This site on acylphosphatase asks an antibody to cover exposed nonpolar side chains while accommodating the charges around them. The surface is mostly helical, with leucines and alanines lying among glutamates, an aspartate, an arginine and a histidine. Burying a leucine is generally favorable, whereas burying a charge without a partner is costly.

Target sequence: MKQAQHFFISGRVQGVGFRWATCNRAIDLQLTGWVRNLSDGRVEVWAEGEALSLAHLAEWLKHGPSTARVEGLSESMVEAKNYKDFREIA

Starting antibody variable domains: VH: EVQLVQSGAEVKKPGESLKISCKGSGYDSDNFLTGWVRQMPGKGLEWMGLILPGKSLIEYSPSFQGQVTISADKSITTAYLQWSSLKASDTAMYYCARSPLPGGPYPWSWGQGTLVTVSS VL: DIVMTQTPLSSPVTLGQPASISCRSSQSFSRGFFYHSLSWLQQRPGQPPRLLIYEASNRASGVPDRFSGSGAGTDFTLKISRVEAEDVGVYYCMQTRVGQYTFGGGTKVEIK

Here is the predicted structure of the unmutated complex.
């Protein structure tokens, strides 16, 4: 049941607490991986765990924290890299 | 407010097929988890499985894997539970329940139930 | 597999008196409520179940404040502070793991 998904989130998503909120949600869902800001203004997420946890995360990412305005979400299945925790990265 | 309406009671013979439905309204969308629950006469609740149509995700309880088929038609906000060949032991009340995503995995809404009676 | 054990099986109660129902899980719940969550359901005679309590202690919409839930780890309790006639029915604890359910055996509350 362990899977990995890769997300790109566009909109007003940087400088609004998005990465911190994503970490909290992912940890709550027992997911591992990371989140980071991209230089083009998007947020990038890599998450690994159970299919249902990934589905919950994906739906949450369509909205983000109340301070964000998500305009798009792209997601794809990827091969797990077996991260041990969930953190913000550079 | 989401309201779940299930198809009507069924009286069937062993070996017949059956497909029952659970249609949502209100805030229903393809981001709701729909679960199926069996309650045999005089007994408690048993989880059968779930579907999330927007992700093509279907999971079954081990006790029901291979015994039923769960499906959905998201264009009409309807989930289905289906048997290819009913047995007398399938006599029970069947409920659907839905959980909105991302609001949590709790069954906030329940259908009224579909009574299935299988006898010769 | 997780087993949810409820006690008592039957709880006859005098109107206006409290009732207490226990639920024990065979495995300790993690701290992430979205991943592992304890809920309570009420099933009145002839009706479908309804959600009473979610995340161990939060009342669902429309549930009177005489219902309260508590507990953590493996031990959980549902209390009805003053039982009313409309509270007759069967109560189930339920573990959810990201939408997958495990039910307790149920506790019948009835007026004596």
């Amino acid at each position: 049941m362990k899977q990995a998904q890769h997300f790109f989130i566009s909109g007003r998503v940087q400088g609004v607490g998005f990465r911190w909120a994503t970490c909290n949600r992912a940890i709550d869902l027992q997911l591992t991986g990371w989140v980071r800001n991209l230089s083009d203004g998007r947020v990038e997420v890599w998450a690994e765990g159970e299919a249902l946890s990934l589905a919950h995360l994906a739906e949450w990412l369509k909205h983000g924290p109340s301070t964000a305005r998500v305009e798009g979400l792209s997601e794809s299945m990827v091969e797990a890299k077996n991260y041990k925790d969930f953190r913000e990265i550079a | 407010e989401v309201q779940l309406v299930q198809s009507g009671a069924e009286v069937k013979k062993p070996g017949e097929s059956l497909k029952i439905s659970c249609k949502g309204s209100g805030y229903d969308s393809d981001n709701f988890l729909t679960g199926w629950v069996r309650q045999m006469p005089g007994k408690g609740l048993e989880w059968m499985g779930l579907i999330l149509p927007g992700k093509s995700l279907i999971e079954y309880s081990p006790s029901f894997q291979g015994q039923v088929t769960i499906s959905a038609d998201k264009s009409i906000t309807t989930a289905y539970l289906q048997w290819s060949s009913l047995k007398a032991s399938d006599t029970a009340m069947y409920y659907c329940a839905r959980s909105p995503l991302p609001g949590g995995p709790y069954p906030w809404s329940w259908g009224q139930g579909t009574l299935v009676t299988v006898s010769s | 597999d997780i087993v949810m054990t409820q006690t008592p099986l039957s709880s006859p109660v005098t109107l206006g008196q409290p009732a207490s129902i226990s639920c024990r899980s065979s495995q300790s719940f993690s701290r992430g409520f979205f991943y592992h969550s304890l809920s309570w359901l009420q099933q009145r005679p002839g009706q479908p179940p309804r959600l009473l309590i979610y995340e161990a202690s939060n009342r669902a919409s429309g549930v009177p404040d005489r219902f309260s839930g508590s507990g953590a780890g493996t031990d959980f309790t549902l209390k009805i502070s003053r039982v009313e006639a409309e509270d007759v029915g069967v109560y189930y604890c339920m573990q959810t793991r990201v939408g997958q359910y495990t039910f307790g055996g149920g506790t019948k509350v009835e007026i004596k």

Every structure and binding outcome described here comes from computation, and none from experiment. H: and L: mark the antibody's heavy and light chains, and residues without a prefix belong to the target. Numbering runs sequentially along each chain and follows no antibody scheme.

In the starting model, target Leu52 is surrounded by H:Leu33, H:Leu57 and L:Val98, while L:Phe34 and L:Tyr35 cover target Leu29. H:Leu101 and H:Pro102 lie along the helix carrying His56, Glu59 and Trp60. Salt bridges join H:Lys55 to Glu75 and L:Arg97 to Glu50. Each candidate is built on and compared with the best design so far, called the baseline.

## Candidate 1: H:L57W and L:Y35F

With H:L57W and L:Y35F, the antibody is predicted to bind worse. In the baseline, H:Leu57 in CDR-H2 rests against Ala51 and Leu52. L:Tyr35 in CDR-L1 contacts Leu29, Gln30 and Glu50, and hydrogen-bonds to that glutamate.

Tryptophan adds bulk at one site, and phenylalanine removes a hydroxyl at the other. Either could matter, but the candidate cannot be placed reliably on the target. Both swaps are dropped.

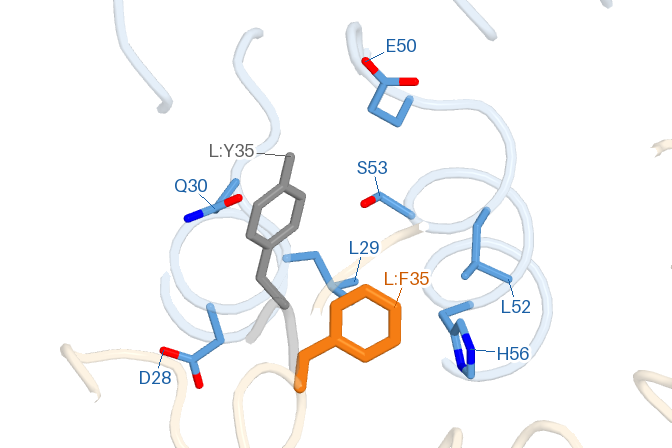
L:Y35F, with the old side chain in gray, the new one in orange and target residues, including Leu29, Gln30 and Glu50, in blue. Only one of the repeated predictions is pictured each time, with dashes for its possible hydrogen bonds; the text follows the consensus of the predictions, so the two can differ.

## Candidate 2: L:G99S

The swap L:G99S is disfavored by the calculation. L:Gly99 in CDR-L3 has no consistent target contact, and the serine version yields no dependable binding arrangement, so contacts do not explain the result. Glycine may allow a loop shape that serine adopts less easily. The baseline stands.

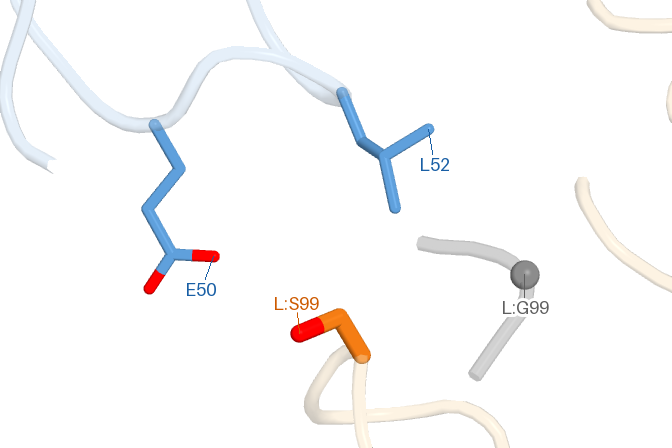
L:G99S, with the candidate overlaid on the baseline's pose near target Glu50 and Leu52.

## Candidate 3: H:P102S

For H:P102S, the predicted effect is positive. The CDR-H3 proline touches Glu59 and Trp60, whereas serine keeps only the Glu59 contact. Next door, H:Leu101 gains a backbone hydrogen bond to His56.

Proline's ring restricts the backbone, so removing it plausibly lets the loop settle into better hydrogen-bonding geometry. This candidate becomes the baseline.

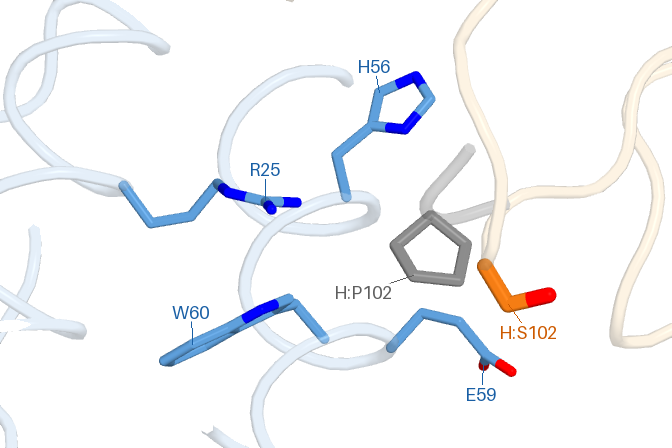
H:P102S beside target Arg25, His56, Glu59 and Trp60.

## Candidate 4: H:N31H and H:K55G

Combining H:N31H with H:K55G is predicted to weaken binding greatly. Beforehand, H:Asn31 in CDR-H1 only grazes target Glu59, while H:Lys55 in CDR-H2 forms the salt bridge with Glu75.

Glycine cannot supply that charge pairing, which makes its loss the natural suspect. However, no trustworthy pose emerges and neither swap is tested alone, so the histidine may share the blame. Neither is kept.

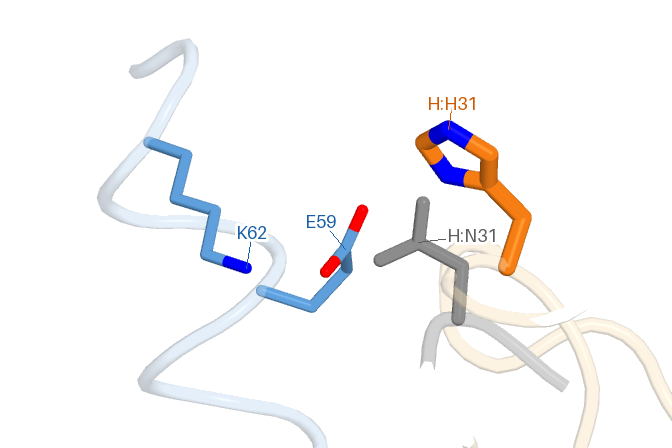
H:N31H near target Glu59 and Lys62.

## Candidate 5: H:L57F and H:S102M

The calculation disfavors H:L57F together with H:S102M. Phenylalanine meets Ala51 and Leu52, just as leucine does. Methionine keeps the Glu59 contact and reaches Trp60, as the original proline did. Elsewhere, H:Lys55 comes close to target Lys62.

Repulsion between the lysines, or a poorer fit of either larger side chain, could outweigh the added packing. The baseline is unchanged.

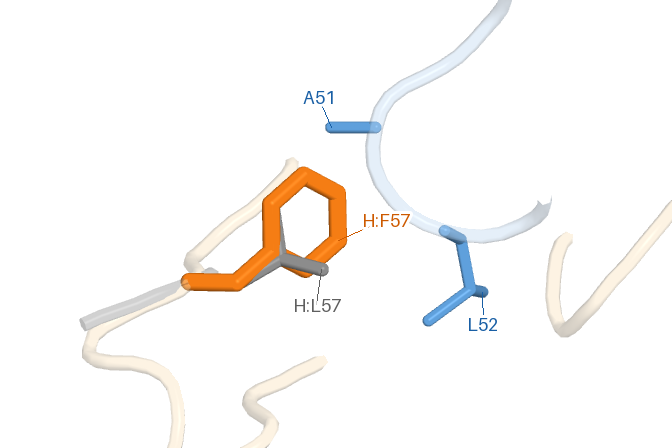
H:L57F against target Ala51 and Leu52.

## Candidate 6: H:L101I

H:L101I is predicted to weaken binding. Leucine at this CDR-H3 position lies against His56 and Glu59. Isoleucine retains both contacts and the backbone hydrogen bond to His56, and also reaches Ala55.

The contacts therefore offer no explanation. Isoleucine branches closer to the backbone, which might strain the loop. Leucine stays.

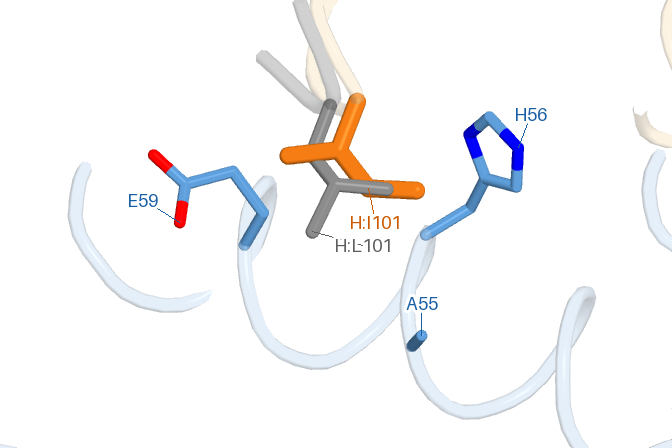
H:L101I alongside target Ala55, His56 and Glu59.

## Candidate 7: H:L52M

The predicted effect of H:L52M is negative. H:Leu52 in CDR-H2 only brushes target Ala55, and methionine makes fuller contact with it. That gain does not account for the outcome, although holding a flexible methionine in place may cost more than a small alanine surface repays. The swap is discarded.

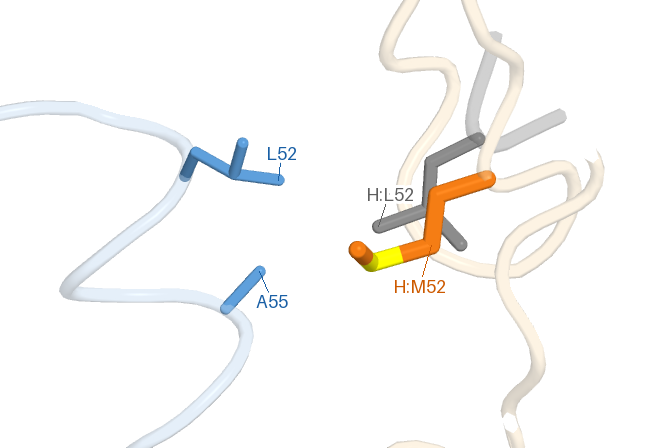
H:L52M near target Leu52 and Ala55.

## Candidate 8: H:F32Y and L:G32K

The candidate carrying H:F32Y and L:G32K is predicted to bind better. Neither aromatic residue at the CDR-H1 position holds a target contact. In CDR-L1, glycine's faint touch on Asp28 disappears, and lysine finds no stable partner.

The gains appear at L:His36, which now hydrogen-bonds to the backbone of Asp28 and rests against Gln30. This suggests an indirect adjustment of the loops, though it cannot be assigned to one swap. Both enter the baseline.

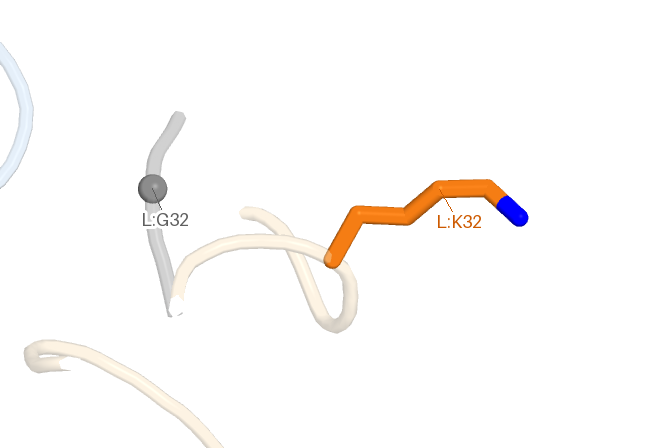
L:G32K, with the earlier antibody overlaid on the new pose and no target residue close enough to draw.

## Candidate 9: H:L57W

On its own, H:L57W is strongly disfavored by the calculation. Leucine sits against Ala51 and Leu52, while the tryptophan version has no reliably modelled pose.

Unlike candidate 1, this comparison isolates the swap, albeit on a newer baseline. The indole ring is probably too large to fit the way leucine does, and it is rejected.

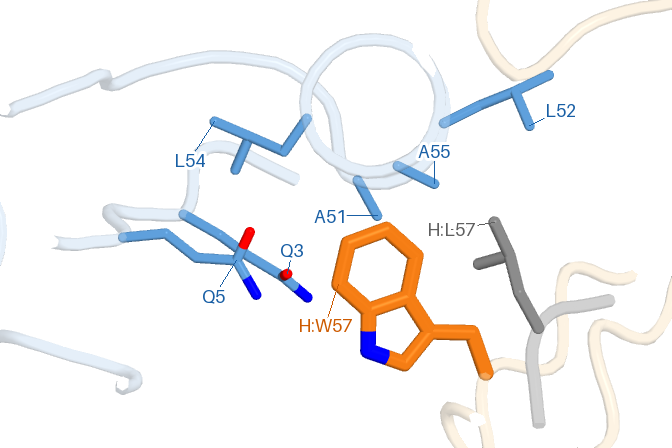
H:L57W with nearby target residues, including Ala51, Leu52, Leu54 and Ala55.

## Candidate 10: H:S29F and H:G103S

Together, H:S29F and H:G103S are predicted to strengthen binding. These positions, in CDR-H1 and CDR-H3 respectively, make no persistent target contact before or after the change.

Around them, H:Asn31 gains a hydrogen bond to target Glu59, and L:Gln100 settles against target Leu52. Meanwhile, H:Glu59 leaves that leucine and L:Val98 leaves Leu29. Altered loop shapes may be redistributing the contacts, but each swap's share is unknown. Both are carried forward.

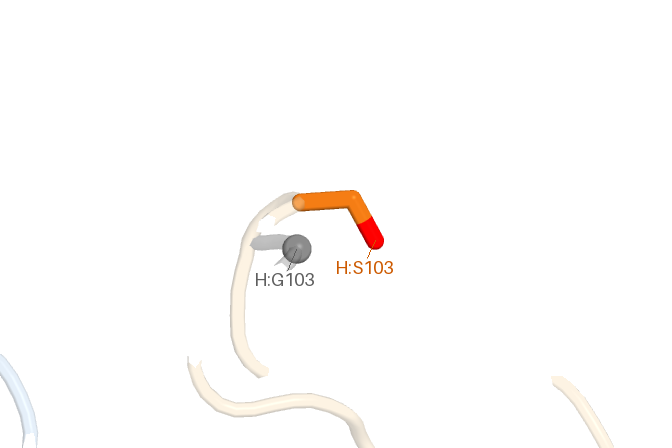
H:G103S, with no target residue within drawing distance.

## Candidate 11: H:L57I and L:R97F

Pairing H:L57I with L:R97F is favored by the calculation. Isoleucine preserves the contacts with Ala51 and Leu52. In this baseline, L:Arg97 in CDR-L3 no longer has its starting salt bridge and merely skims Gln30, whereas phenylalanine lies against both Leu29 and Gln30.

H:Ser103 also gains a hydrogen bond to Arg25, and L:Phe34 reaches Asn24. On the other hand, L:His36 loses its packing with Leu29 and Gln30, and H:Glu59 approaches the similarly charged Glu50. Trading an underused charge for a ring beside a leucine makes chemical sense, but the isoleucine may contribute too. The pair joins the baseline.

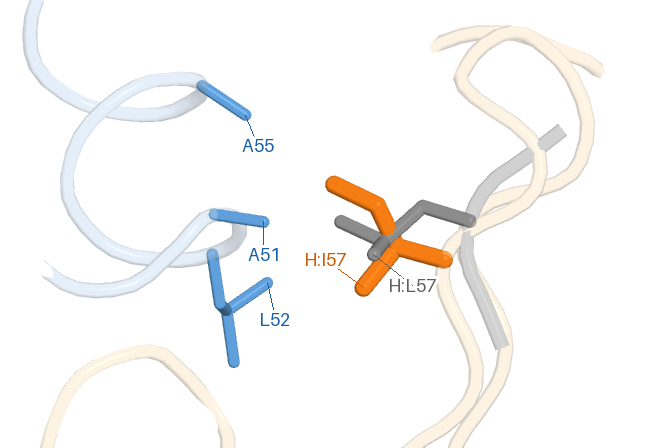
H:L57I beside target Ala51, Leu52 and Ala55.

## Candidate 12: L:G99S and L:Q100N

L:G99S plus L:Q100N has a strongly negative predicted effect. In the baseline's CDR-L3, L:Gly99 lightly touches His56 and L:Gln100 leans on target Leu52. Neither replacement maintains a contact.

The hydrogen bond from H:Ser103 to Arg25 also disappears, along with L:Tyr35's backbone hydrogen bond to Asp28 and L:Phe97's contact with Leu29. New contacts from H:Lys55 to Ala55 and H:Glu59 to Leu52 apparently cannot compensate. Asparagine may be too short, serine may distort the loop, or both. Neither swap is adopted.

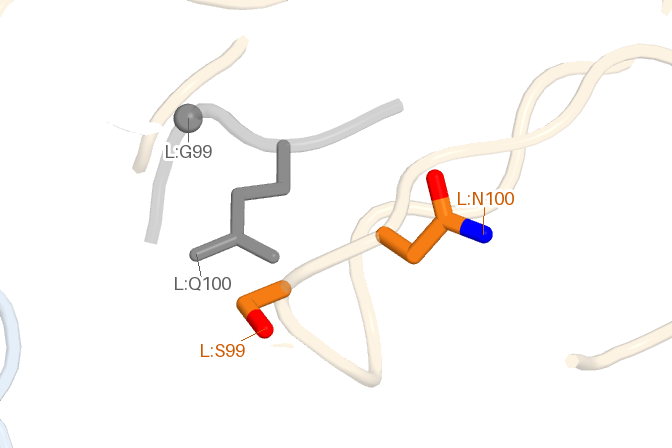
L:G99S and L:Q100N, with the baseline overlaid on the new pose and no target residue near enough to show.

## Candidate 13: L:G99S

With L:G99S alone, the antibody is predicted to bind much worse. The light contact with His56 vanishes and the pose shifts. Arg25 loses its hydrogen bonds with H:Ser103 and L:Tyr35, and the tyrosine's backbone hydrogen bond to Asp28 goes too. H:Lys55 and H:Glu59 gain the same contacts as in candidate 12.

Serine is thus sufficient for a large predicted loss. Taken with candidate 2, this suggests that glycine's small size or backbone freedom helps CDR-L3 seat the antibody. Glycine is retained.

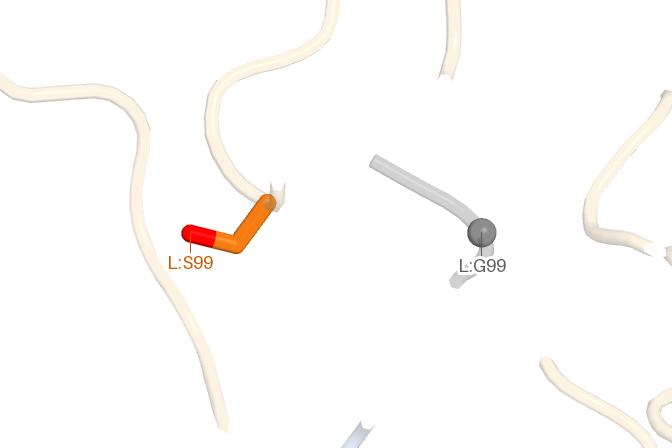
L:G99S, with the baseline superimposed on the new pose and no target residue in drawing range.

## Candidate 14: H:L33I

The predicted effect of H:L33I is essentially neutral. H:Leu33 in CDR-H1 now makes only glancing contact with target Leu52 and His56, and isoleucine does the same. Such a loosely engaged position seems indifferent to where the side chain branches. The baseline keeps leucine.

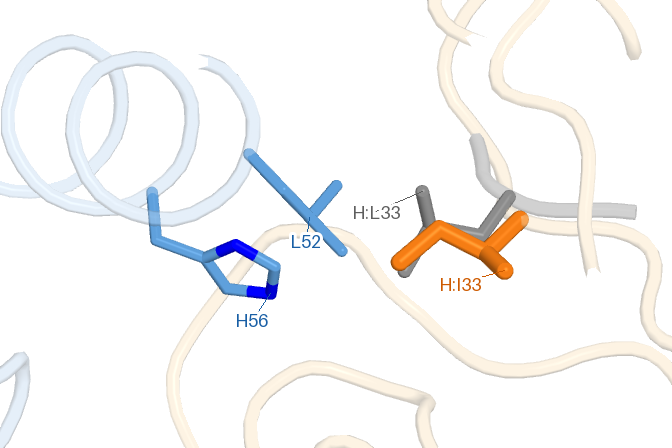
H:L33I near target Leu52 and His56.

## Candidate 15: L:S37W

Introducing L:S37W is predicted to weaken binding. The CDR-L1 serine has no regular target partner, while tryptophan reaches Leu29 and His56. H:Glu59 also regains contact with target Leu52.

However, L:Phe34 comes away from Asn24 and Arg25, and H:Ser103 loses its hydrogen bond to Arg25. The large ring appears to make its contacts at the expense of existing ones. Serine remains.

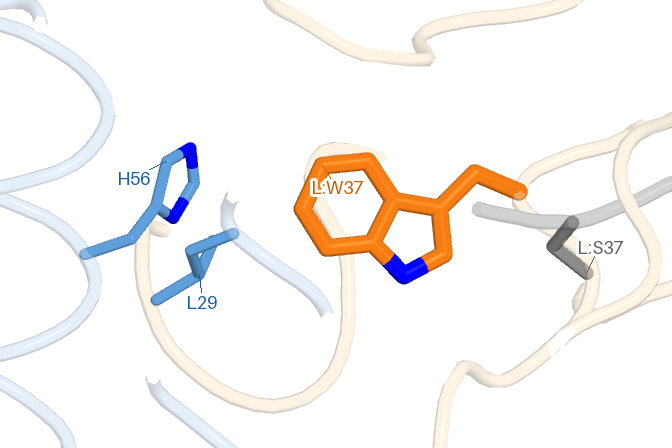
L:S37W beside target Leu29 and His56.

## Candidate 16: H:I57W

The calculation heavily disfavors H:I57W. Isoleucine contacts Ala51 and Leu52, whereas tryptophan contacts Ala51 and Ala55. Across the interface, L:Arg31 gains a salt bridge to Asp28 and L:Phe33 moves against that residue. Yet L:Phe34 loses Asn24 and Asp28, and the hydrogen bond between H:Ser103 and Arg25 breaks.

As the earlier tryptophan candidates also suggest, bulk here probably disturbs how the whole antibody sits. Isoleucine is kept.

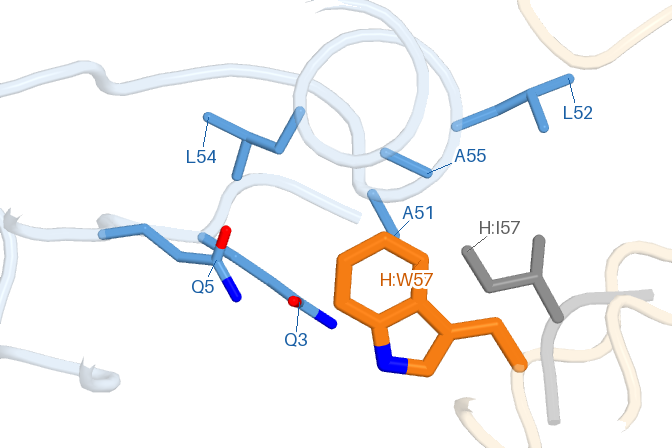
H:I57W with surrounding target residues, including Ala51, Leu52 and Ala55.

## The resulting design

Candidate 11 is the best overall and is predicted to bind far better than the starting antibody, with a confidently modelled interface. It carries H:S29F, H:F32Y, H:L57I, H:P102S, H:G103S, L:G32K and L:R97F.

Final sequences: VH: EVQLVQSGAEVKKPGESLKISCKGSGYDFDNYLTGWVRQMPGKGLEWMGLILPGKSIIEYSPSFQGQVTISADKSITTAYLQWSSLKASDTAMYYCARSPLSSGPYPWSWGQGTLVTVSS VL: DIVMTQTPLSSPVTLGQPASISCRSSQSFSRKFFYHSLSWLQQRPGQPPRLLIYEASNRASGVPDRFSGSGAGTDFTLKISRVEAEDVGVYYCMQTFVGQYTFGGGTKVEIK

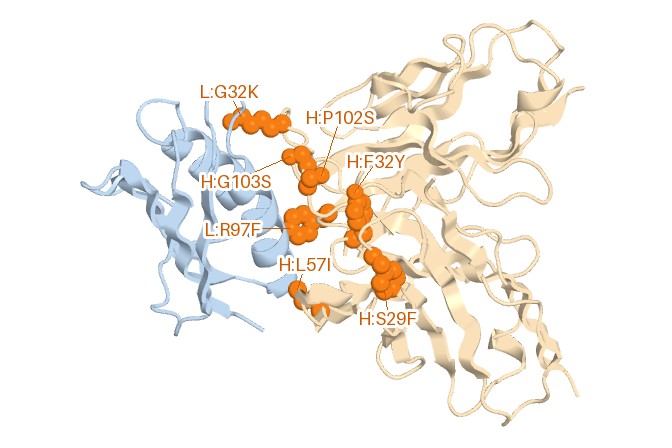
The whole final complex, with the target in pale blue, the antibody in pale orange and side chains that differ from the start as orange spheres.

## What this target asks of a binder

The predictions favor medium-sized aliphatic side chains along the target helix running from Ala51 to Glu59. H:Leu50, H:Ile57 and L:Val98, joined by L:Gln100, surround target Leu52. H:Leu101 covers Ala55, His56 and Glu59, and is preferred to isoleucine. The stretch from Asn24 to Gln30 is met by the aromatic rings of L:Phe34, L:Tyr35 and L:Phe97.

Around this packing, the favored model supplies polar partners. H:Lys55 pairs with Glu75, and hydrogen bonds link H:Asn31 to target Glu59, L:Lys32 to Asn24, and both H:Ser103 and L:Tyr35 to Arg25. Several of these interface residues arrive in paired swaps, so their individual value is uncertain. The evidence is more direct for two probable loop-shaping choices: H:Ser102 over proline, and L:Gly99 over serine.

The calculations argue against tryptophan in place of H:Ile57 or L:Ser37, methionine in place of H:Leu52 and, less certainly, removing the charge of H:Lys55. A swap that adds local contact is often still disfavored here, so judge each one by what happens across the whole modelled interface.